Designing a minibinder against the allosteric domain of LeuA

A helical protein surface poses an awkward chemical problem: its backbone hydrogen bonds are largely satisfied internally, so a partner must work with side chains, covering the nonpolar ones without stranding polar groups away from water. The target here was the allosteric (dimerisation) domain-containing protein of the 2-isopropylmalate synthase LeuA family from an Acidobacteriota bacterium. Every structure and outcome below came from computational prediction, and none was measured in an experiment.

The target sequence was: MRVKLRLELDKEPAVLEVAGDGGASGGYLSLRENPAAIEQIEPARLYRPLRGLLVALNSAESVLASVACRTWAKEEPGAAEAAEFGSRVDVIFSAQRHNFERSSYESLAGGLRELLERESGADTLAAEVCVLRCTYRTSGRTGYALRLVLTGSGGTPEQAELRWGLGIAHLQQALLFLSRAVRQQQAQAN

The starting minibinder, of 66 residues, was: MKQFLGLDSKGKLIILVINDDLTDMKIYGEDDDPELYKEALKKFEELKKEHPEKFEDPEPVYKVVD

Co-folded model of the target and the binder:
Amino acid sequence: MRVKLRLELDKEPAVLEVAGDGGASGGYLSLRENPAAIEQIEPARLYRPLRGLLVALNSAESVLASVACRTWAKEEPGAAEAAEFGSRVDVIFSAQRHNFERSSYESLAGGLRELLERESGADTLAAEVCVLRCTYRTSGRTGYALRLVLTGSGGTPEQAELRWGLGIAHLQQALLFLSRAVRQQQAQAN
Amino acid sequence: MKQFLGLDSKGKLIILVINDDLTDMKIYGEDDDPELYKEALKKFEELKKEHPEKFEDPEPVYKVVD
Repeated sequence: MRVKLRLELDKEPAVLEVAGDGGASGGYLSLRENPAAIEQIEPARLYRPLRGLLVALNSAESVLASVACRTWAKEEPGAAEAAEFGSRVDVIFSAQRHNFERSSYESLAGGLRELLERESGADTLAAEVCVLRCTYRTSGRTGYALRLVLTGSGGTPEQAELRWGLGIAHLQQALLFLSRAVRQQQAQAN
Repeated sequence: MKQFLGLDSKGKLIILVINDDLTDMKIYGEDDDPELYKEALKKFEELKKEHPEKFEDPEPVYKVVD
């Protein structure tokens, strides 16, 4: 697929909203600590590929966690591939140490881009892998997050969503591969 | 540095190389480093013979093998 790598490191840090960011009433609960909270995430209820990705990212086997997601559908009149279906998932490391290390994020983003660029469907699938500065609300520290945008294009909304779903499956597998490798590397280093 | 072997969506071998502190990750295919690829492919085929059960699941596109 087409992949755009971005480093938005000279912009004002985004705030990772834990409480009051449209999550569960009374605050944000991580899907790692409370997997049942996924039922409160409307896009995860509606779109099985996104649900599968979120379950995988927040599993005990993952070194990652998701902290935000959304989906959209749009149509561009007059275009041959008029329909688009997209998603955004914001991802962090589960181990907080890496969340304040720029090189860990640049390395993860670069590896993910290389894996995704090997996938077919370049004309109908597009990904953006963005390293953002962010402020972690619990610590007040400025660190990083990975923003993952994936879009599928089609002649109809249904075709765009189907292509998007295939792209999400590839994204999930790429993230799981990187996550398992990182986990094994960390286990041997300690 | 450590190497992790996987398959792309076409079933072709890829090699992930990462360092201990996660500051460098590189993906190698056959065209990127043919000698590294040849050696890694030999290891991959040996792992398939030794642990066939790890290669029988419905295919995730990328598998980590030691």

Residues numbered up to 66 are the binder's in what follows, and all higher numbers are the target's. The starting design could not be placed on the target with confidence. Each candidate was made from the best design so far and compared with it.

The first candidate, I27H in the third strand, was predicted to weaken binding and was dropped. Histidine is more polar than isoleucine, but neither version had a reliable placement, so contacts could not explain the difference.

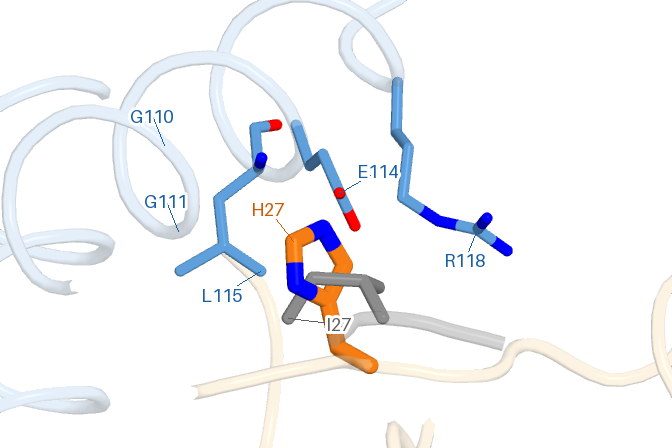
I27H beside target E114, L115 and R118, with the old side chain in gray, the new one in orange and target residues in blue. In every panel, a dashed line is a polar contact in that particular model; a bond that most other predictions lack is treated as absent in the text.

The loop edit T23S was expected to give a stronger binder and became the best design so far. The binder now settled into a defined position, with S23 just grazing target S103 and S107. Removing a methyl group while keeping the hydroxyl may have eased the loop's fit, although such light contact explained little.

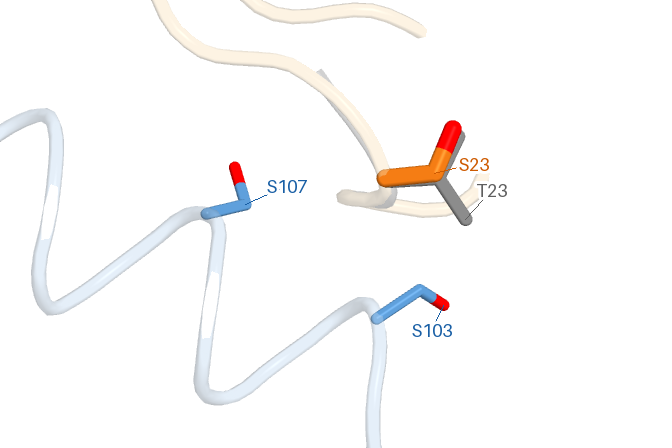
T23S with target S103 and S107.

For E59Y, in another loop, the predicted effect was positive, and the edit was kept. The glutamate had no consistent partner, whereas the tyrosine lay against target Q173 and L176 and hydrogen-bonded with R180 through the backbone. Binder residues L7, D8 and S9 gained backbone hydrogen bonds with Q173, while K2 let go of Q188 and F4 of F177. The broad ring plausibly supplied a packing surface that glutamate lacked, shifting the binder's seating.

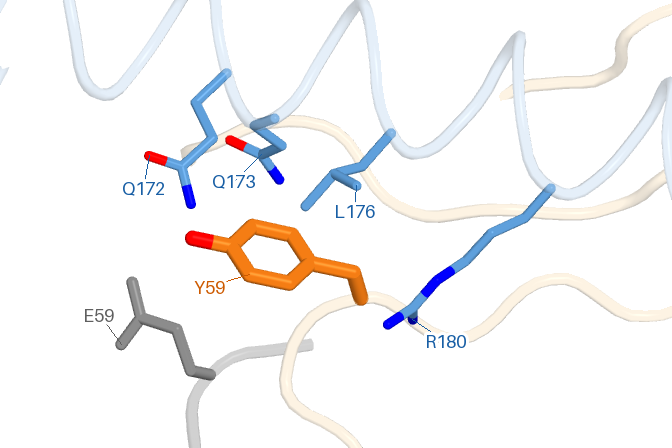
E59Y with target Q173, L176 and R180, the old binder superimposed on the new pose.

K2L, in the first strand, left predicted binding essentially unchanged and was not adopted. Both side chains rested against target Q185, suggesting that this contact needed no charge. Nearby, binder D20 gained a backbone hydrogen bond with Q185 as I18 stopped packing against it.

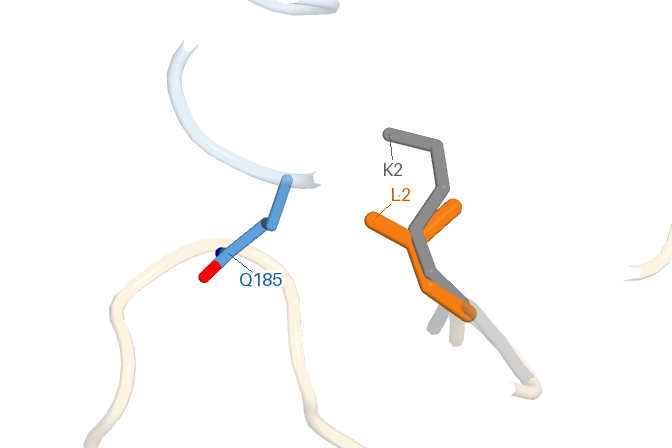
K2L with target Q185.

Predicted binding was weaker with I14T and G29Y together, and both were discarded. In the second strand, T14 still touched target F177, but with less nonpolar surface than isoleucine. In the loop, Y29 leaned on R118, which glycine had only brushed. Binder I27 lost its contacts with R118 and met G111, and the salt bridge to R118 passed from D32 to D31. Either poorer coverage of F177 or this rearrangement could have been responsible.

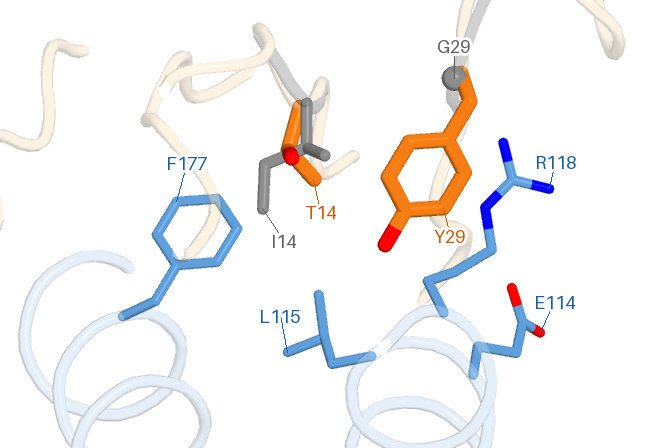
I14T and G29Y with target E114, L115, R118 and F177.

The loop edit S9P was predicted to weaken binding and was set aside. Serine had hydrogen-bonded to target E119, touched H170 and made a backbone hydrogen bond with Q173. Proline packed against E119 and H170 without those bonds, and binder L7 also lost its bond with Q173. Lacking both a hydroxyl and an amide hydrogen, proline seemed ill suited to this polar patch.

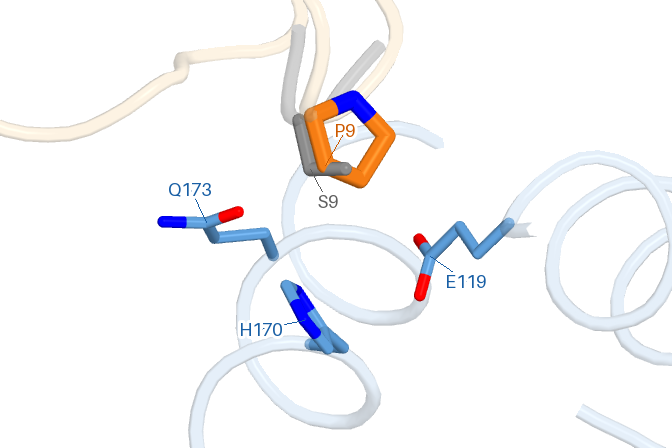
S9P with target E119, H170 and Q173.

Combining M25L and I27V in the third strand had a positive predicted effect, and both were carried forward. Methionine had touched target S107 and L108; leucine touched S107 and L178, giving up a backbone hydrogen bond with S107. Valine still lay against E114 and L115 but lost the backbone bond with E114 and all contact with R118. Meanwhile, binder L22 gained packing against F93 and S104, and S23 a backbone bond with S107. The compact side chains may have let the neighbouring loop settle closer, though neither edit was tested alone.

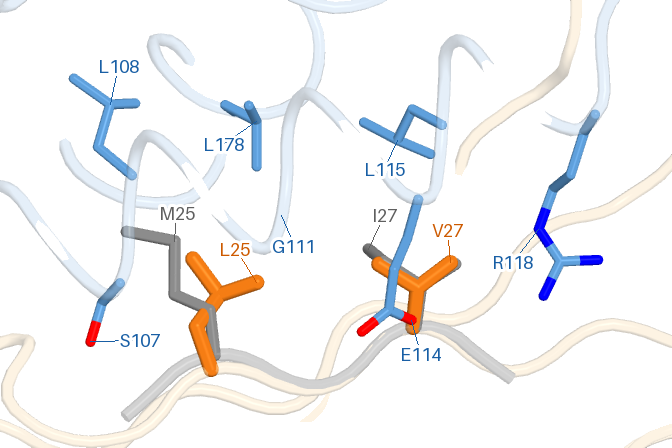
M25L and I27V with target S107, L108, E114, L115, R118 and L178.

The candidate with the loop edits L22P and K63E was expected to be a much weaker binder and was rejected. No dependable complex remained. L22 had nestled among target F93, H98, S104 and V182 and made a backbone hydrogen bond with S107, while K63 had made one with Q184. Proline could have spoiled the packing and loop shape, but the charge reversal may also have contributed.

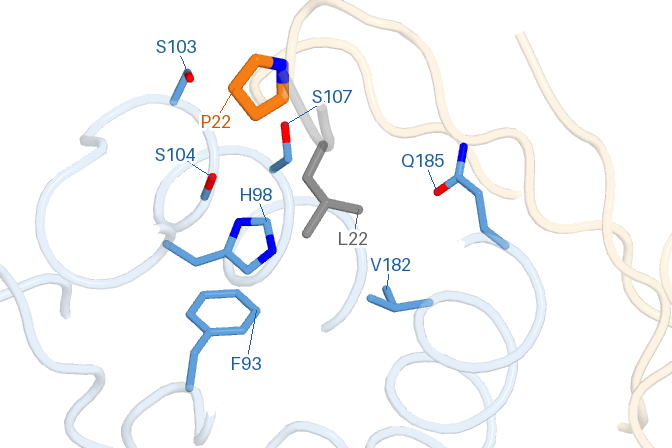
L22P with target F93, H98, S104, S107 and V182, the variant superimposed on the earlier design's pose.

F4Y with D20Y gave weaker predicted binding, and neither was retained. In the first strand, Y4 preserved the packing against target A181 and Q185, reached Q184 and hydrogen-bonded to Q185. The loop residue Y20, however, only skimmed Q185, to which aspartate had hydrogen-bonded. Binder L22 lost F93, and K63 lost its bond with Q184. The new hydrogen bonding apparently did not repay these losses.

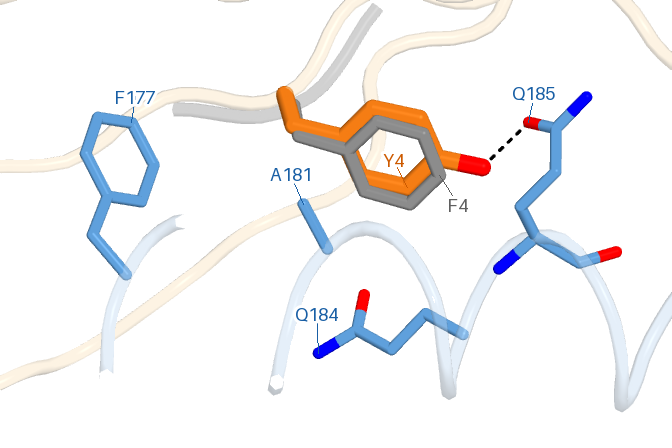
F4Y with target A181, Q184 and Q185.

The predicted effect of L16A with D57G was negative, so the best design so far stood. In the second strand, alanine still touched target F177 but no longer reached L178. In the loop, glycine abolished the salt bridge with R180. Binder V27 gained a backbone bond with E114, yet either the lost packing or the lost charge pair may have outweighed it.

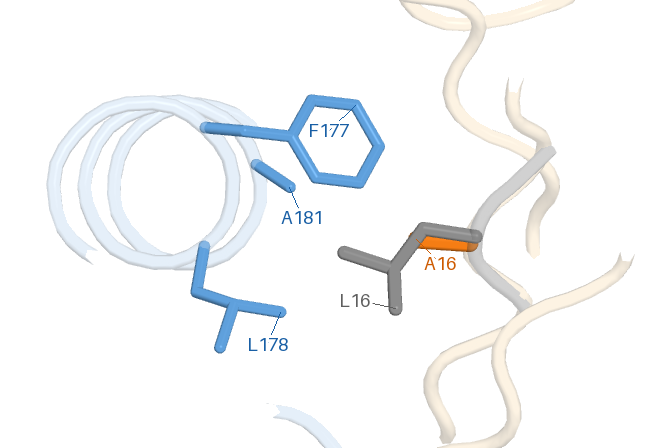
L16A with target F177, L178 and A181.

L16F with D32N was predicted to weaken binding severely and was abandoned. The binder could no longer be positioned reliably. Phenylalanine may have been too bulky for the space leucine occupied against target F177 and L178, and neutral asparagine could not sustain the loop's salt bridge with R118. The two effects could not be separated.

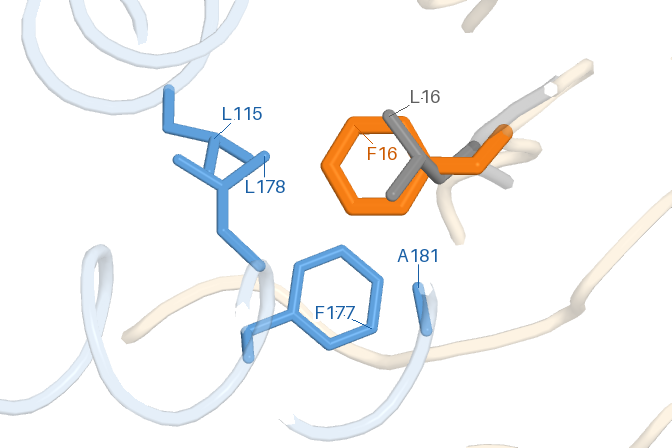
L16F with target L115, F177, L178 and A181.

S9D was expected to make a weaker binder, and serine stayed. Aspartate hydrogen-bonded to target S120, but merely touched E119 and lost the backbone bond with Q173. Binder D8 and K63 also lost their bonds with Q173 and Q184, respectively. A carboxylate beside E119 was probably unfavourable, and, like proline, it failed to reproduce serine's bonds.

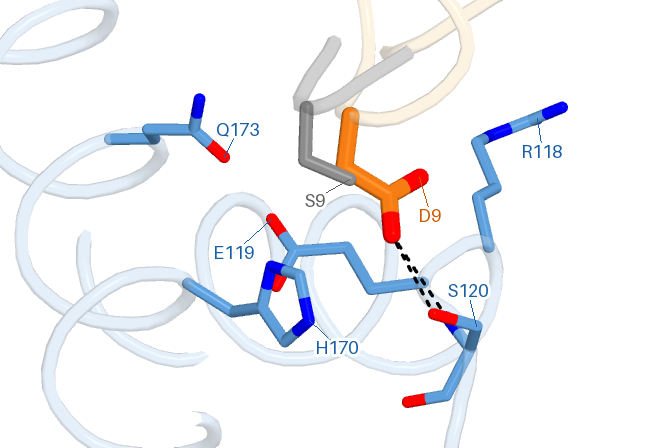
S9D with target E119, S120 and Q173.

Predicted binding was far weaker for L7D, in the first strand, which was not kept. The backbone hydrogen bond with target Q173 survived, although binder N19 and K63 lost theirs with Q185 and Q184. Local contacts did not account for so large a change; perhaps the charge unsettled the binder's own sheet.

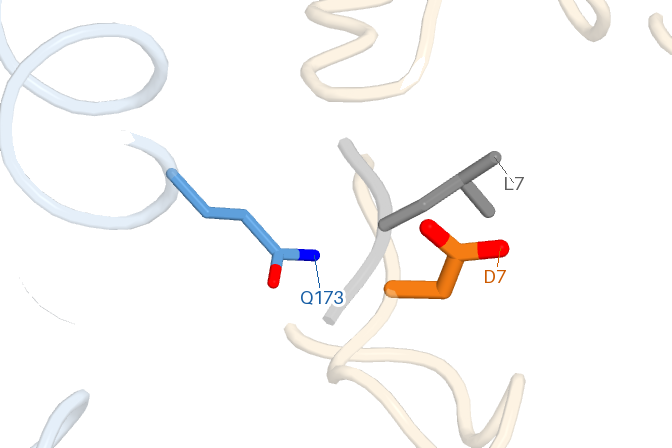
L7D with target Q173.

Shortening two side chains, I18V in the second strand and L22A in a loop, had a strongly negative predicted effect, and both were rejected. Valine kept target Q185 but lost A181 and V182. Alanine kept only V182, losing F93, H98, S104 and the bond with S107. Binder L25 regained a bond with S107 but lost L178, and V61 lost A181 and Q184. Together, the smaller residues probably left the nonpolar surface underfilled.

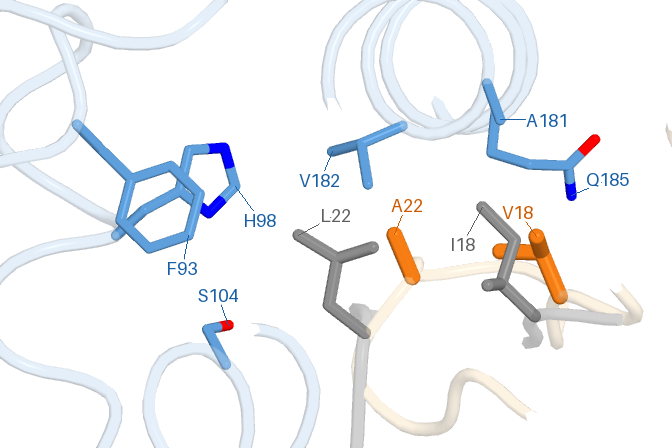
I18V and L22A with target F93, H98, S104, A181, V182 and Q185.

L25Y was expected to yield a far weaker binder and was discarded. Tyrosine retained target S107 and L178 and reached V182, and new hydrogen bonds linked binder S9 to H170 and Y59 to Q172. However, L22 lost F93, and D8 and S9 lost their backbone bonds with Q173. The larger ring may have wedged the binder out of its earlier position.

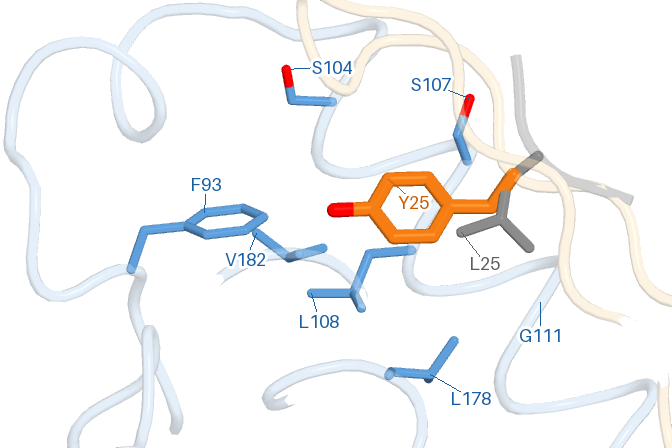
L25Y with target F93, S107, L178 and V182.

D20E and L36F together were predicted to strengthen binding, and both entered the best design so far. The loop glutamate only brushed target Q185, losing aspartate's hydrogen bond, and position 36, in the binder's first helix, had no persistent target contact before or after. Binder L22 gained packing against S107. These contacts offered little explanation, and an effect through the binder's own fold remained conjecture.

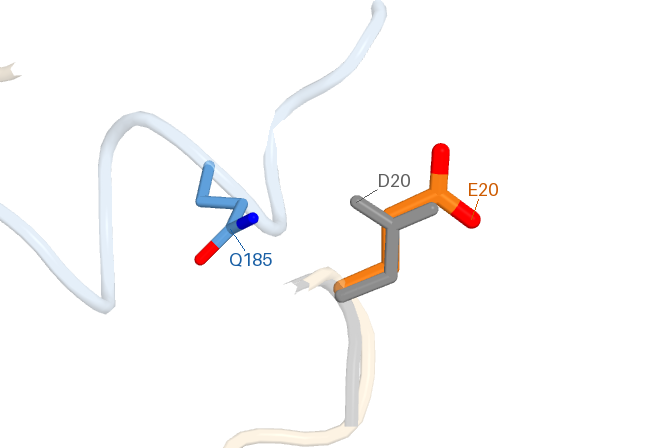
D20E with target Q185.

With L25S and K63Y, predicted binding was much weaker, and neither was adopted. No trustworthy placement survived. Serine was probably too small and polar to replace leucine against target S107 and L178, although tyrosine might also have disturbed the loop that had bonded with Q184.

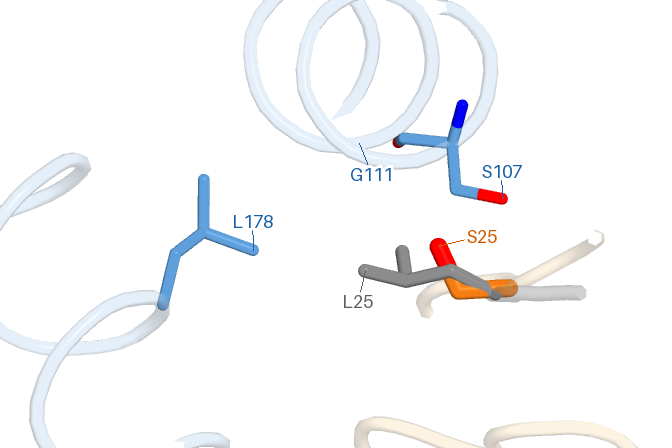
L25S with target S107, G111 and L178, the variant superimposed on the earlier design's pose.

The best design overall carried T23S, E59Y, M25L, I27V, D20E and L36F. It had a confidently modelled interface and was expected to be a far stronger binder than the starting design.

Its sequence was: MKQFLGLDSKGKLIILVINEDLSDLKVYGEDDDPEFYKEALKKFEELKKEHPEKFEDPYPVYKVVD

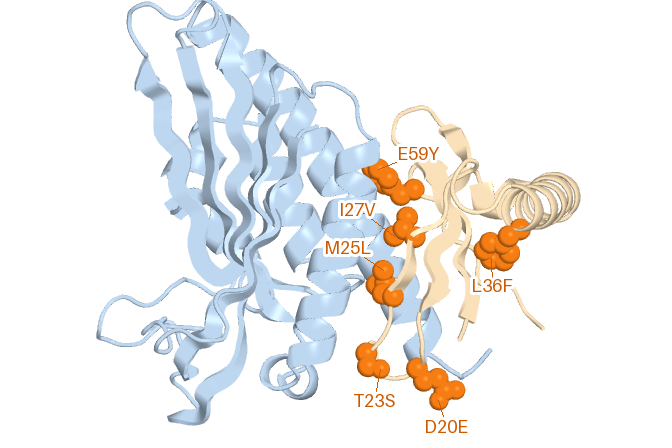
The final complex, with the target in pale blue, the binder in pale orange and side chains that differ from the start as orange spheres.

Overall, the predictions favoured a nonpolar centre of closely fitted side chains. Binder I14 and L16 covered target F177, L16 and L25 met L178, and F4, I18 and V61 lay against A181. L22 sat among F93, H98, S104 and V182, while V27 met E114 and L115. Medium-sized aliphatic residues were preferred at 16, 18, 22 and 25, although much of that evidence came from paired edits. An aromatic ring was favoured at 59, against Q173 and L176, but not at 25.

Around this centre, the predictions favoured serine at 9 and 23, and backbone hydrogen bonds from binder residues 7 to 9 with target Q173, 22 to 24 with S107, and 61 and 63 with Q184. Binder D32 and D57 paired with R118 and R180, though neither was tested alone. The predictions argued against aspartate at 7, proline or aspartate at 9, and enlarging or hollowing out the central side chains.